# Fitting a Minibinder to a Fish Pyrin Domain

A tryptophan, with its broad indole ring, is the most distinctive residue of this mostly helical site on a pyrin domain-containing protein from Cyprinidae, the carp family.

Target sequence: MAVHEILLDCLDNLDSEELKLFKWHLTQGVKDFPNIPKSKLENTSRCAIVECMIQRYSPDDAGKLTLLILEKMNQMNPAKELREKLGK

Starting minibinder, 92 residues long: SIREEVKKLLREYEKRLRNDLFLIFVRFAFKRLLRFKKFEDLKKFLENFLEDFRKALKKADSKEEERNYRLVREFIEKLLKKVKREVKRENQ

Predicted structure:
């Protein structure tokens, strides 16, 4: 399964408040990942967010970043499932 | 109880926050209080969450954004203080 599909499925399982918090973490930057400017994430769909992450960081690093953000959000079961799907 | 204390605190900060995103932050922290099994784990989560707001406050683009980040930081600091007391009880 392609990384884009795996990440999109993951974001589709977040409710609207969780998605807003996820976007916020992207705008602040996490660990060694540079932030995504707020303007690029305004009014974006889940698919557009995934495309933005993959283009900005690469497929592998987008997966790592998503895992880090889910863990910061204490979404441990979704993070475990994502890690398994990514082969980590 | 800590739940009732924090619920009262949450309602005070909800009155002062006028932005949907910042309301989500304080409500999210409260939801985590309702779901953690161990106060030590909640303490670690809140410490990390608080650091995120300290960094965001340094990057604030306007006085309104700065005010909102400061309010969220204050709420999380007060919540963390209460949680640290519960961690002491847990360790005894």
């Amino acid at each position: 399964m392609a990384v884009h599909e795996i990440l999109l499925d993951c974001l589709d399982n977040l409710d609207s408040e969780e998605l807003k918090l996820f976007k916020w973490h992207l705008t602040q930057g996490v660990k060694d990942f540079p932030n995504i400017p707020k303007s690029k994430l305004e009014n974006t769909s889940r698919c557009a967010i995934v495309e933005c992450m993959i283009q900005r960081y690469s497929p592998d690093d987008a997966g790592k970043l998503t895992l880090l953000i889910l863990e910061k959000m204490n979404q441990m079961n979704p993070a475990k499932e994502l890690r398994e799907k990514l082969g980590k | 109880s800590i739940r009732e204390e924090v619920k009262k605190l949450l309602r005070e900060y909800e009155k002062r926050l006028r932005n949907d995103l910042f309301l989500i932050f304080v409500r999210f922290a409260f939801k985590r209080l309702l779901r953690f099994k161990k106060f030590e784990d909640l303490k670690k989560f809140l410490e990390n969450f608080l650091e995120d707001f300290r960094k965001a406050l340094k990057k604030a683009d306007s006085k309104e954004e700065e005010r909102n980040y400061r309010l969220v930081r204050e709420f999380i600091e007060k919540l963390l203080k209460k949680v640290k007391r519960e961690v002491k009880r847990e360790n005894q």

Each candidate mutates the template, meaning the best design so far. All structures and outcomes here come from computational prediction and assessment of the interface, and none is measured.

## 1. D52I

Problem: The starting binder has no reliable placement on the target, so its contacts are unknown. What happens when its helix 3 Asp52 becomes a hydrophobic isoleucine?

Solution: Predicted binding is reduced. Placement stays uncertain, leaving no contacts to explain why.

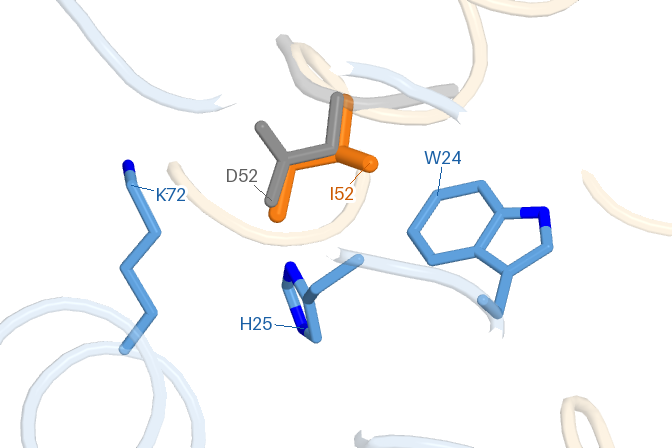
D52I, with the old side chain gray, the new one orange, and target Trp24, His25 and Lys72 blue. In every panel, a dashed line is a polar contact in that particular model; the text follows the consensus of the predictions, so the two can differ.

## 2. E65V

Problem: Can a small, uncharged valine replace the binder's Glu65 in helix 4?

Solution: The candidate ranks lower and still lacks a dependable pose. Valine's poor fit to helices may contribute.

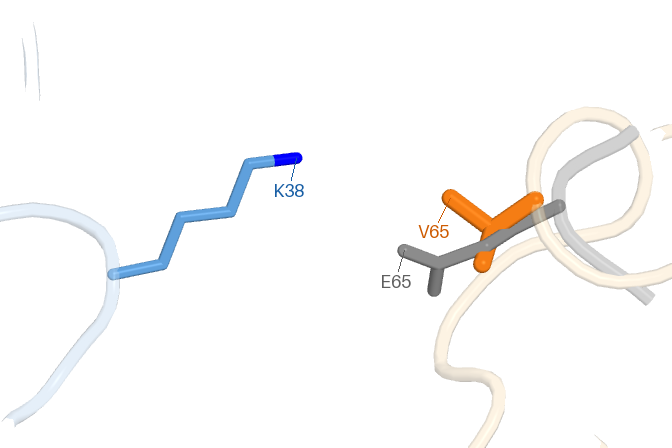
E65V beside target Lys38.

## 3. I24F+D52G

Problem: What if the binder's helix 2 Ile24 becomes aromatic while Asp52 loses its side chain?

Solution: The pair underperforms in silico, with docking unresolved. Glycine could loosen helix 3, but either mutation may be responsible.

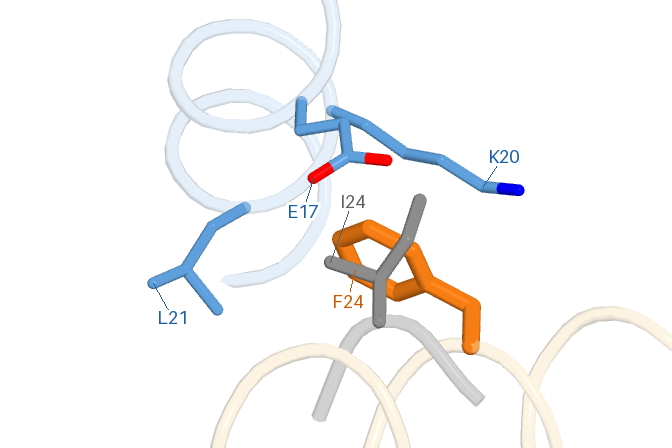
I24F near target Glu17, Lys20 and Leu21.

## 4. Y69V

Problem: How does valine compare with the binder's Tyr69 in helix 4?

Solution: It is expected to reduce affinity. A ring and a hydroxyl disappear, though the pose is too uncertain to identify a lost contact.

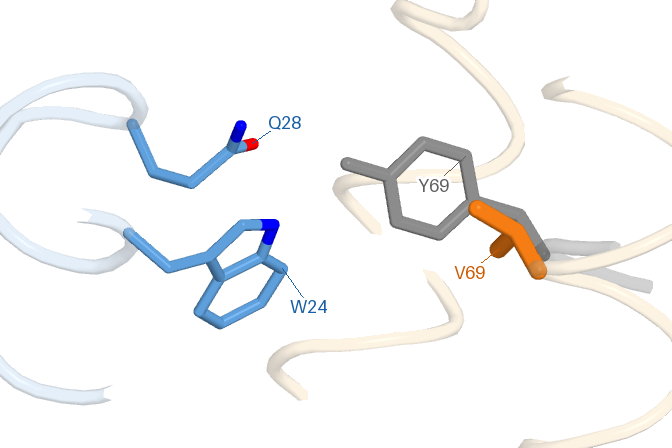
Y69V with target Trp24 and Gln28.

## 5. F45D

Problem: What does aspartate do in place of the binder's Phe45 in helix 3?

Solution: Predicted binding is reduced, again without a trustworthy placement. Exchanging a hydrophobic ring for a charge may disturb the binder's own packing.

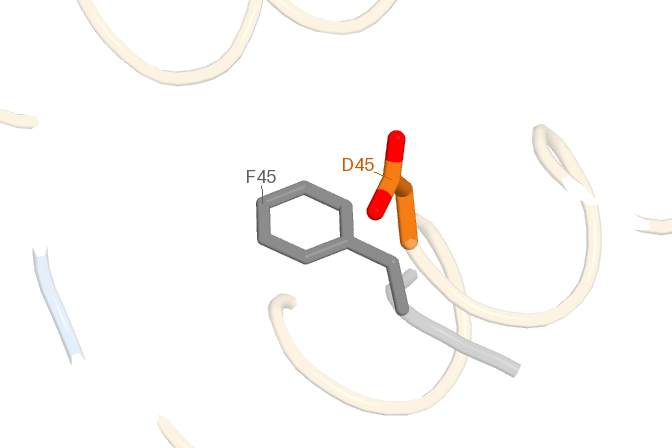
F45D, with the old binder overlaid on the new pose.

## 6. D61M

Problem: The binder's Asp61 lies in a loop. How does flexible, nonpolar methionine fare there?

Solution: It ranks lower. Neither version docks convincingly, so the cause remains open.

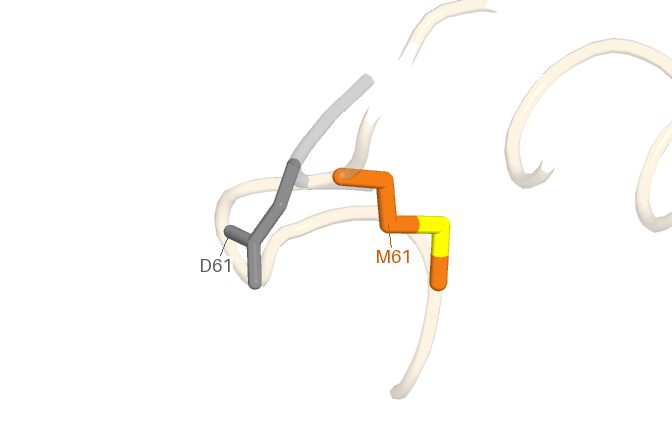
D61M, with the previous binder superimposed on the new pose.

## 7. D52L

Problem: Leucine generally suits helices better than isoleucine. Can it replace the binder's Asp52?

Solution: It too underperforms in silico, with no settled pose. Losing the carboxylate may matter more than the replacement's shape.

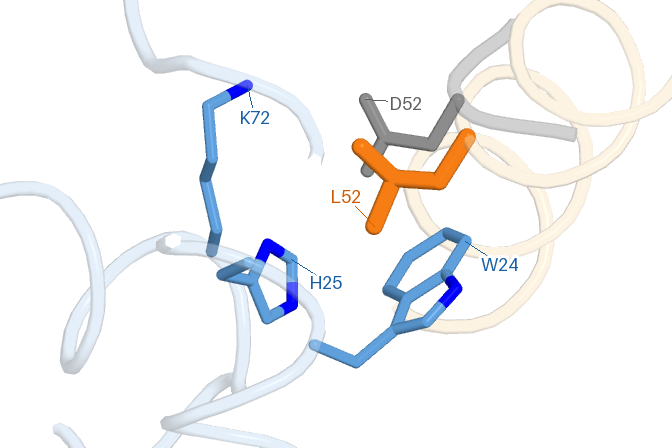
D52L near target Trp24, His25 and Lys72.

## 8. K31H+F45D

Problem: What if aspartate at binder position 45 is paired with histidine in place of helix 2 Lys31?

Solution: The pair ranks lower, and the starting design remains the template. Placement is still doubtful, but the result echoes F45D alone.

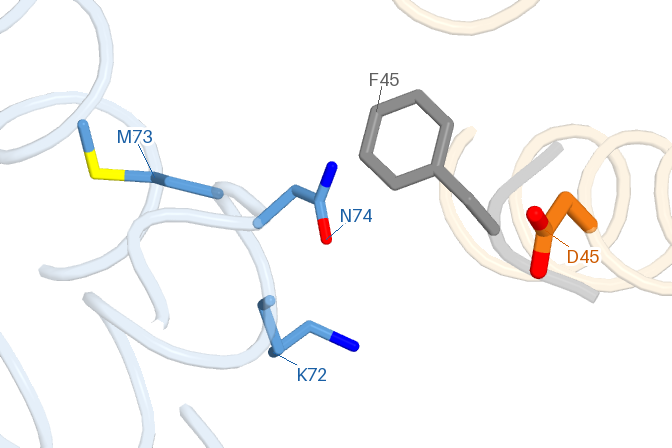
F45D with target Lys72, Met73 and Asn74.

## 9. F25M

Problem: The binder's Phe25, in helix 2, has no assignable contacts. What follows when its rigid ring becomes a flexible methionine?

Solution: Predicted binding is greatly improved, and this becomes the template. The binder now adopts a credible pose, with Met25 against target Trp24. A slimmer hydrophobic chain probably accommodates the indole where phenylalanine cannot.

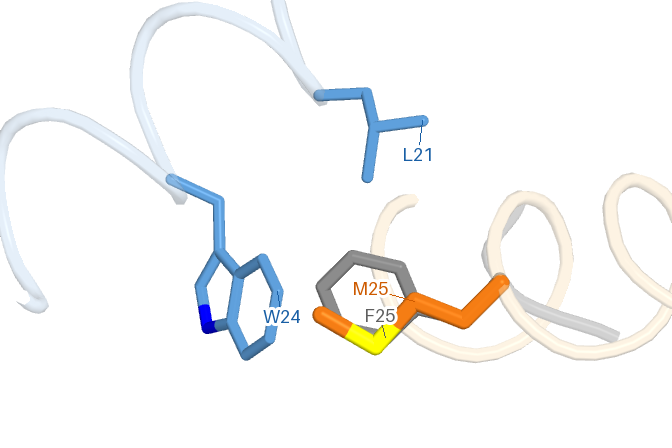
F25M beside target Leu21 and Trp24.

## 10. F28I+F53V

Problem: The binder's Phe28 (helix 2) rests on target Leu21 and Met73, and its Phe53 (helix 3) on target Trp24. What if both shrink?

Solution: Predicted binding is essentially unchanged, so the template stays. Ile28 keeps only Leu21, and Val53 just grazes Trp24. New contacts may compensate: binder Lys31 forms a salt bridge with target Glu17, and binder Phe45 meets target Asn74.

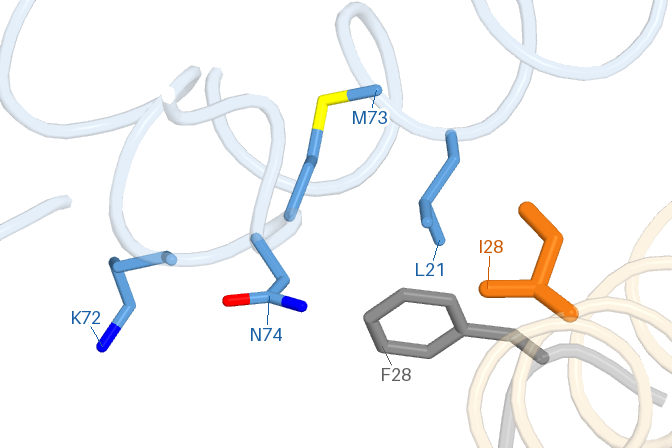
F28I among target Leu21, Lys72, Met73 and Asn74.

## 11. K59F

Problem: In helix 3, the binder's Lys59 hydrogen-bonds to the backbone of target Gln28. How does phenylalanine compare?

Solution: The modelled interface deteriorates sharply. Phe59 cannot donate that bond and finds no lasting contact, perhaps leaving a bulky hydrophobic ring exposed.

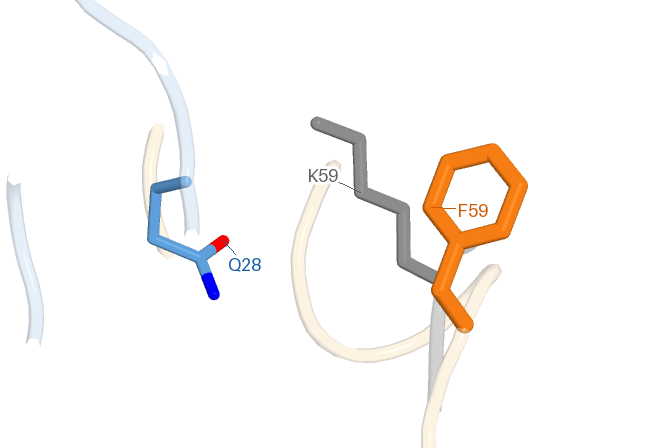
K59F next to target Gln28.

## 12. Y69M

Problem: The binder's Tyr69 both presses against target Trp24 and hydrogen-bonds to it. Can methionine take its place?

Solution: The candidate ranks far lower. Met69 hardly reaches Trp24, although binder Met25 gains contact with target Leu21. As valine also underperforms here, tyrosine's combination of ring and hydroxyl seems important.

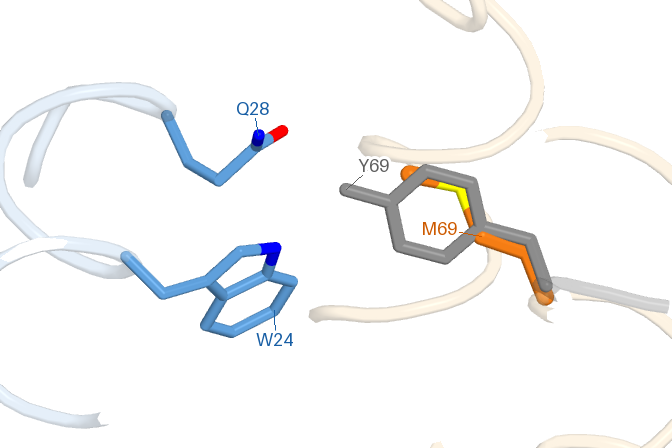
Y69M with target Trp24 and Gln28.

## 13. D20Y+K59Q

Problem: The binder's helix 2 Asp20 forms a salt bridge with target Lys20, while its Lys59 bonds to the target's Gln28 backbone. What if both become neutral?

Solution: Predicted binding is strongly reduced. Tyr20 lies against target Glu17 and Lys20, hydrogen-bonding to the former, while Gln59 only brushes Gln28. Binder Lys31 pairs with Glu17, and binder Lys55 bonds to the backbone of target Gly29. These gains apparently cannot offset the lost interactions, though neither mutation is tested alone.

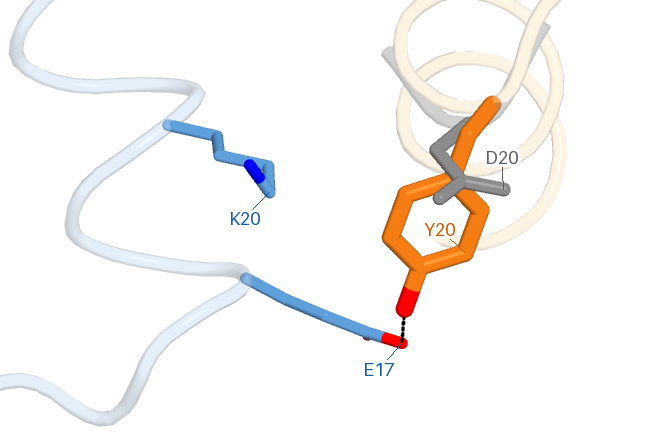
D20Y beside target Glu17 and Lys20.

## 14. R35K+F53V

Problem: The binder's Arg35, in helix 2, has no persistent target contact, whereas its Phe53 touches target Trp24. How do lysine and valine fare, respectively?

Solution: The pair outperforms the template in silico and is carried forward. Lys35 also lacks a steady partner and Val53 skims Trp24, but binder Phe49 and Ala56 now contact that indole, and binder Phe45 reaches target Asn74. Less bulk at position 53 may let helix 3 settle closer, although the credit cannot be divided between the mutations.

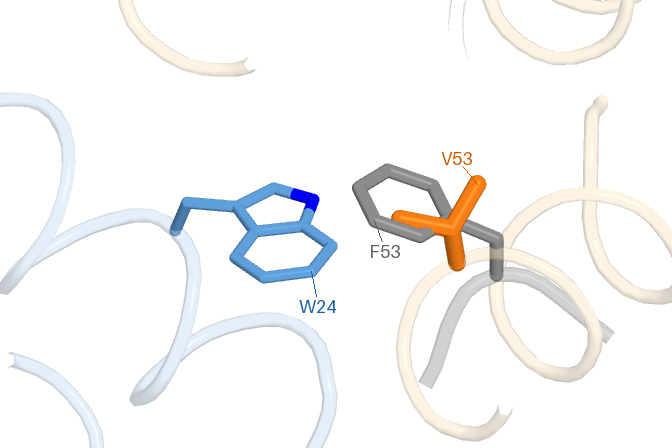
F53V near target Trp24.

## 15. F49Y+K59T

Problem: Along binder helix 3, Phe49 contacts target Trp24 and Lys59 bonds to target Gln28. What do tyrosine and threonine change?

Solution: The candidate ranks about level, and the template is kept. Tyr49 loses steady contact and Thr59 scarcely meets Gln28. A salt bridge gained between binder Lys31 and target Glu17 may balance this.

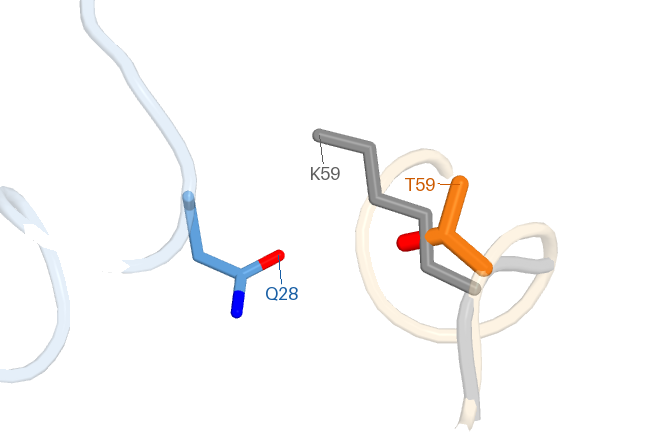
K59T with target Gln28.

## 16. R32Q

Problem: The binder's Arg32, in helix 2, leans on Asn74 in a target loop. What does shorter, neutral glutamine do?

Solution: The modelled interface improves, making this the template. Gln32 hydrogen-bonds to Asn74, binder Phe36 joins it against that residue, and binder Phe45 adds contact with target Lys72. Amides can both donate and accept hydrogen bonds, and this pairing plausibly draws the neighbouring rings closer.

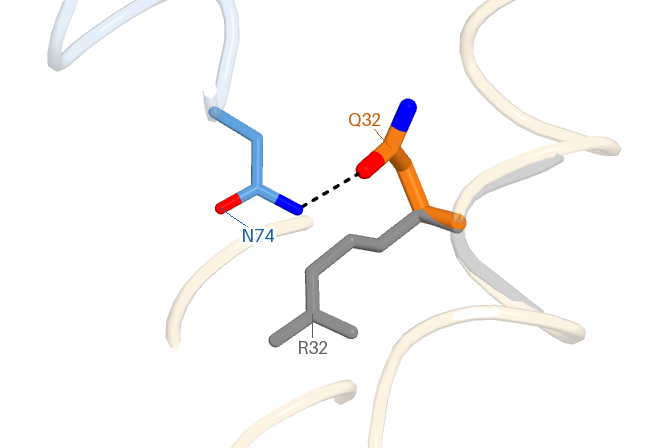
R32Q beside target Asn74.

## 17. M25E

Problem: The binder's Met25 sits against target Trp24. Can glutamate, similar in length but charged, serve there?

Solution: It is expected to reduce affinity severely, and the binder's placement becomes unreliable again. Burying a carboxylate against the indole is probably costly. Together with phenylalanine's showing, this suggests a need for both flexibility and hydrophobicity.

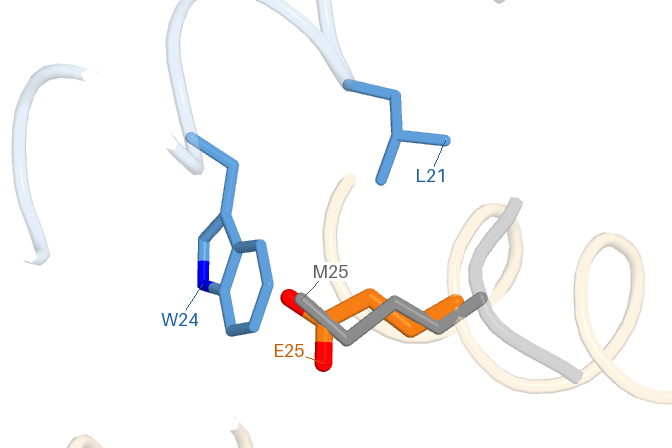
M25E near target Leu21 and Trp24.

## 18. D52W

Problem: The binder's Asp52 touches target Trp24 and forms a salt bridge with target Lys72. What happens with a large tryptophan instead?

Solution: The modelled interface deteriorates markedly. Trp52 contacts target Gly29 and Lys72, but the salt bridge is gone, and both this position and binder Ala56 lose their packing against Trp24. Every replacement tried here removes the negative charge, a plausible common cause.

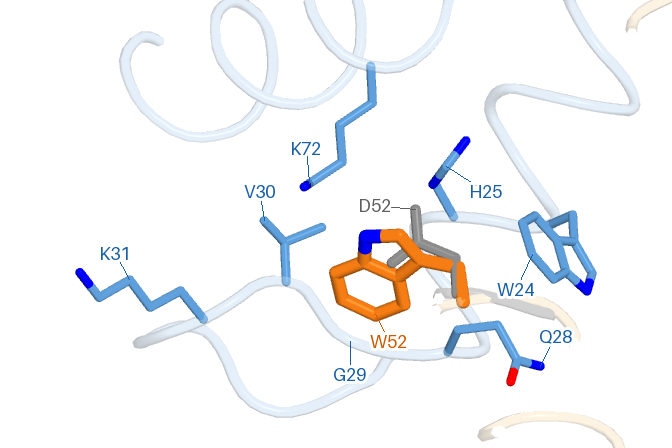
D52W amid target residues including Trp24, Gly29 and Lys72.

## 19. K59E

Problem: What if the binder's Lys59, still bonded to the backbone of target Gln28, reverses its charge?

Solution: Predicted binding is roughly unchanged, and the template stands. Glu59 makes only glancing contact with Gln28, and binder Ala56 slips off target Trp24. The backbone bond therefore looks dispensable, so phenylalanine's penalty on an earlier template may reflect its bulk or hydrophobicity.

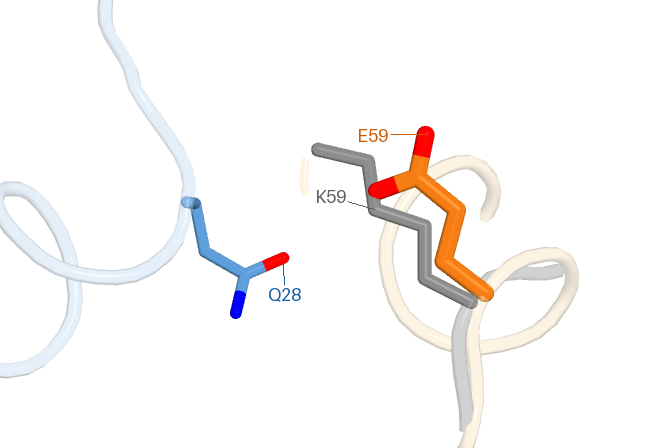
K59E next to target Gln28.

## The highest-ranked design

Candidate 16, carrying F25M+R32Q+R35K+F53V, is the best overall. It ranks far higher than the start and has a confidently predicted interface.

Final sequence: SIREEVKKLLREYEKRLRNDLFLIMVRFAFKQLLKFKKFEDLKKFLENFLEDVRKALKKADSKEEERNYRLVREFIEKLLKKVKREVKRENQ

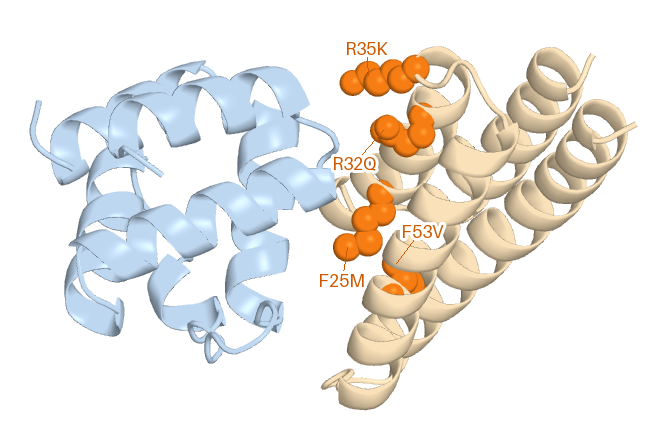
The final complex, with the target pale blue, the binder pale orange and the mutated side chains as orange spheres.

## What this target wants

The predictions favor surrounding target Trp24, here with the binder's Leu21, Met25, Phe49, Asp52, Ala56 and Tyr69. The clearest preferences are a flexible hydrophobic chain at binder position 25, a hydrogen-bonding aromatic at 69, and a small acid at 52 that also pairs with target Lys72.

Near target Asn74, they favor a neutral amide at binder position 32, accompanied by Phe36 and Phe45. Lys35 and Val53 in the binder are supported only as a pair.

Elsewhere in the model, binder Ile24 lies against target Glu17 and Lys20, and binder Phe28 covers target Leu21 and Met73. Binder acids meet target lysines: Asp20 pairs with Lys20, and Asp61 and Glu65 with Lys38.

The predictions argue against making those acids hydrophobic or trimming the binder's Tyr69. They also disfavor phenylalanine or glutamate at binder position 25, aspartate at 45, and phenylalanine at 59, where a polar side chain appears the safer choice.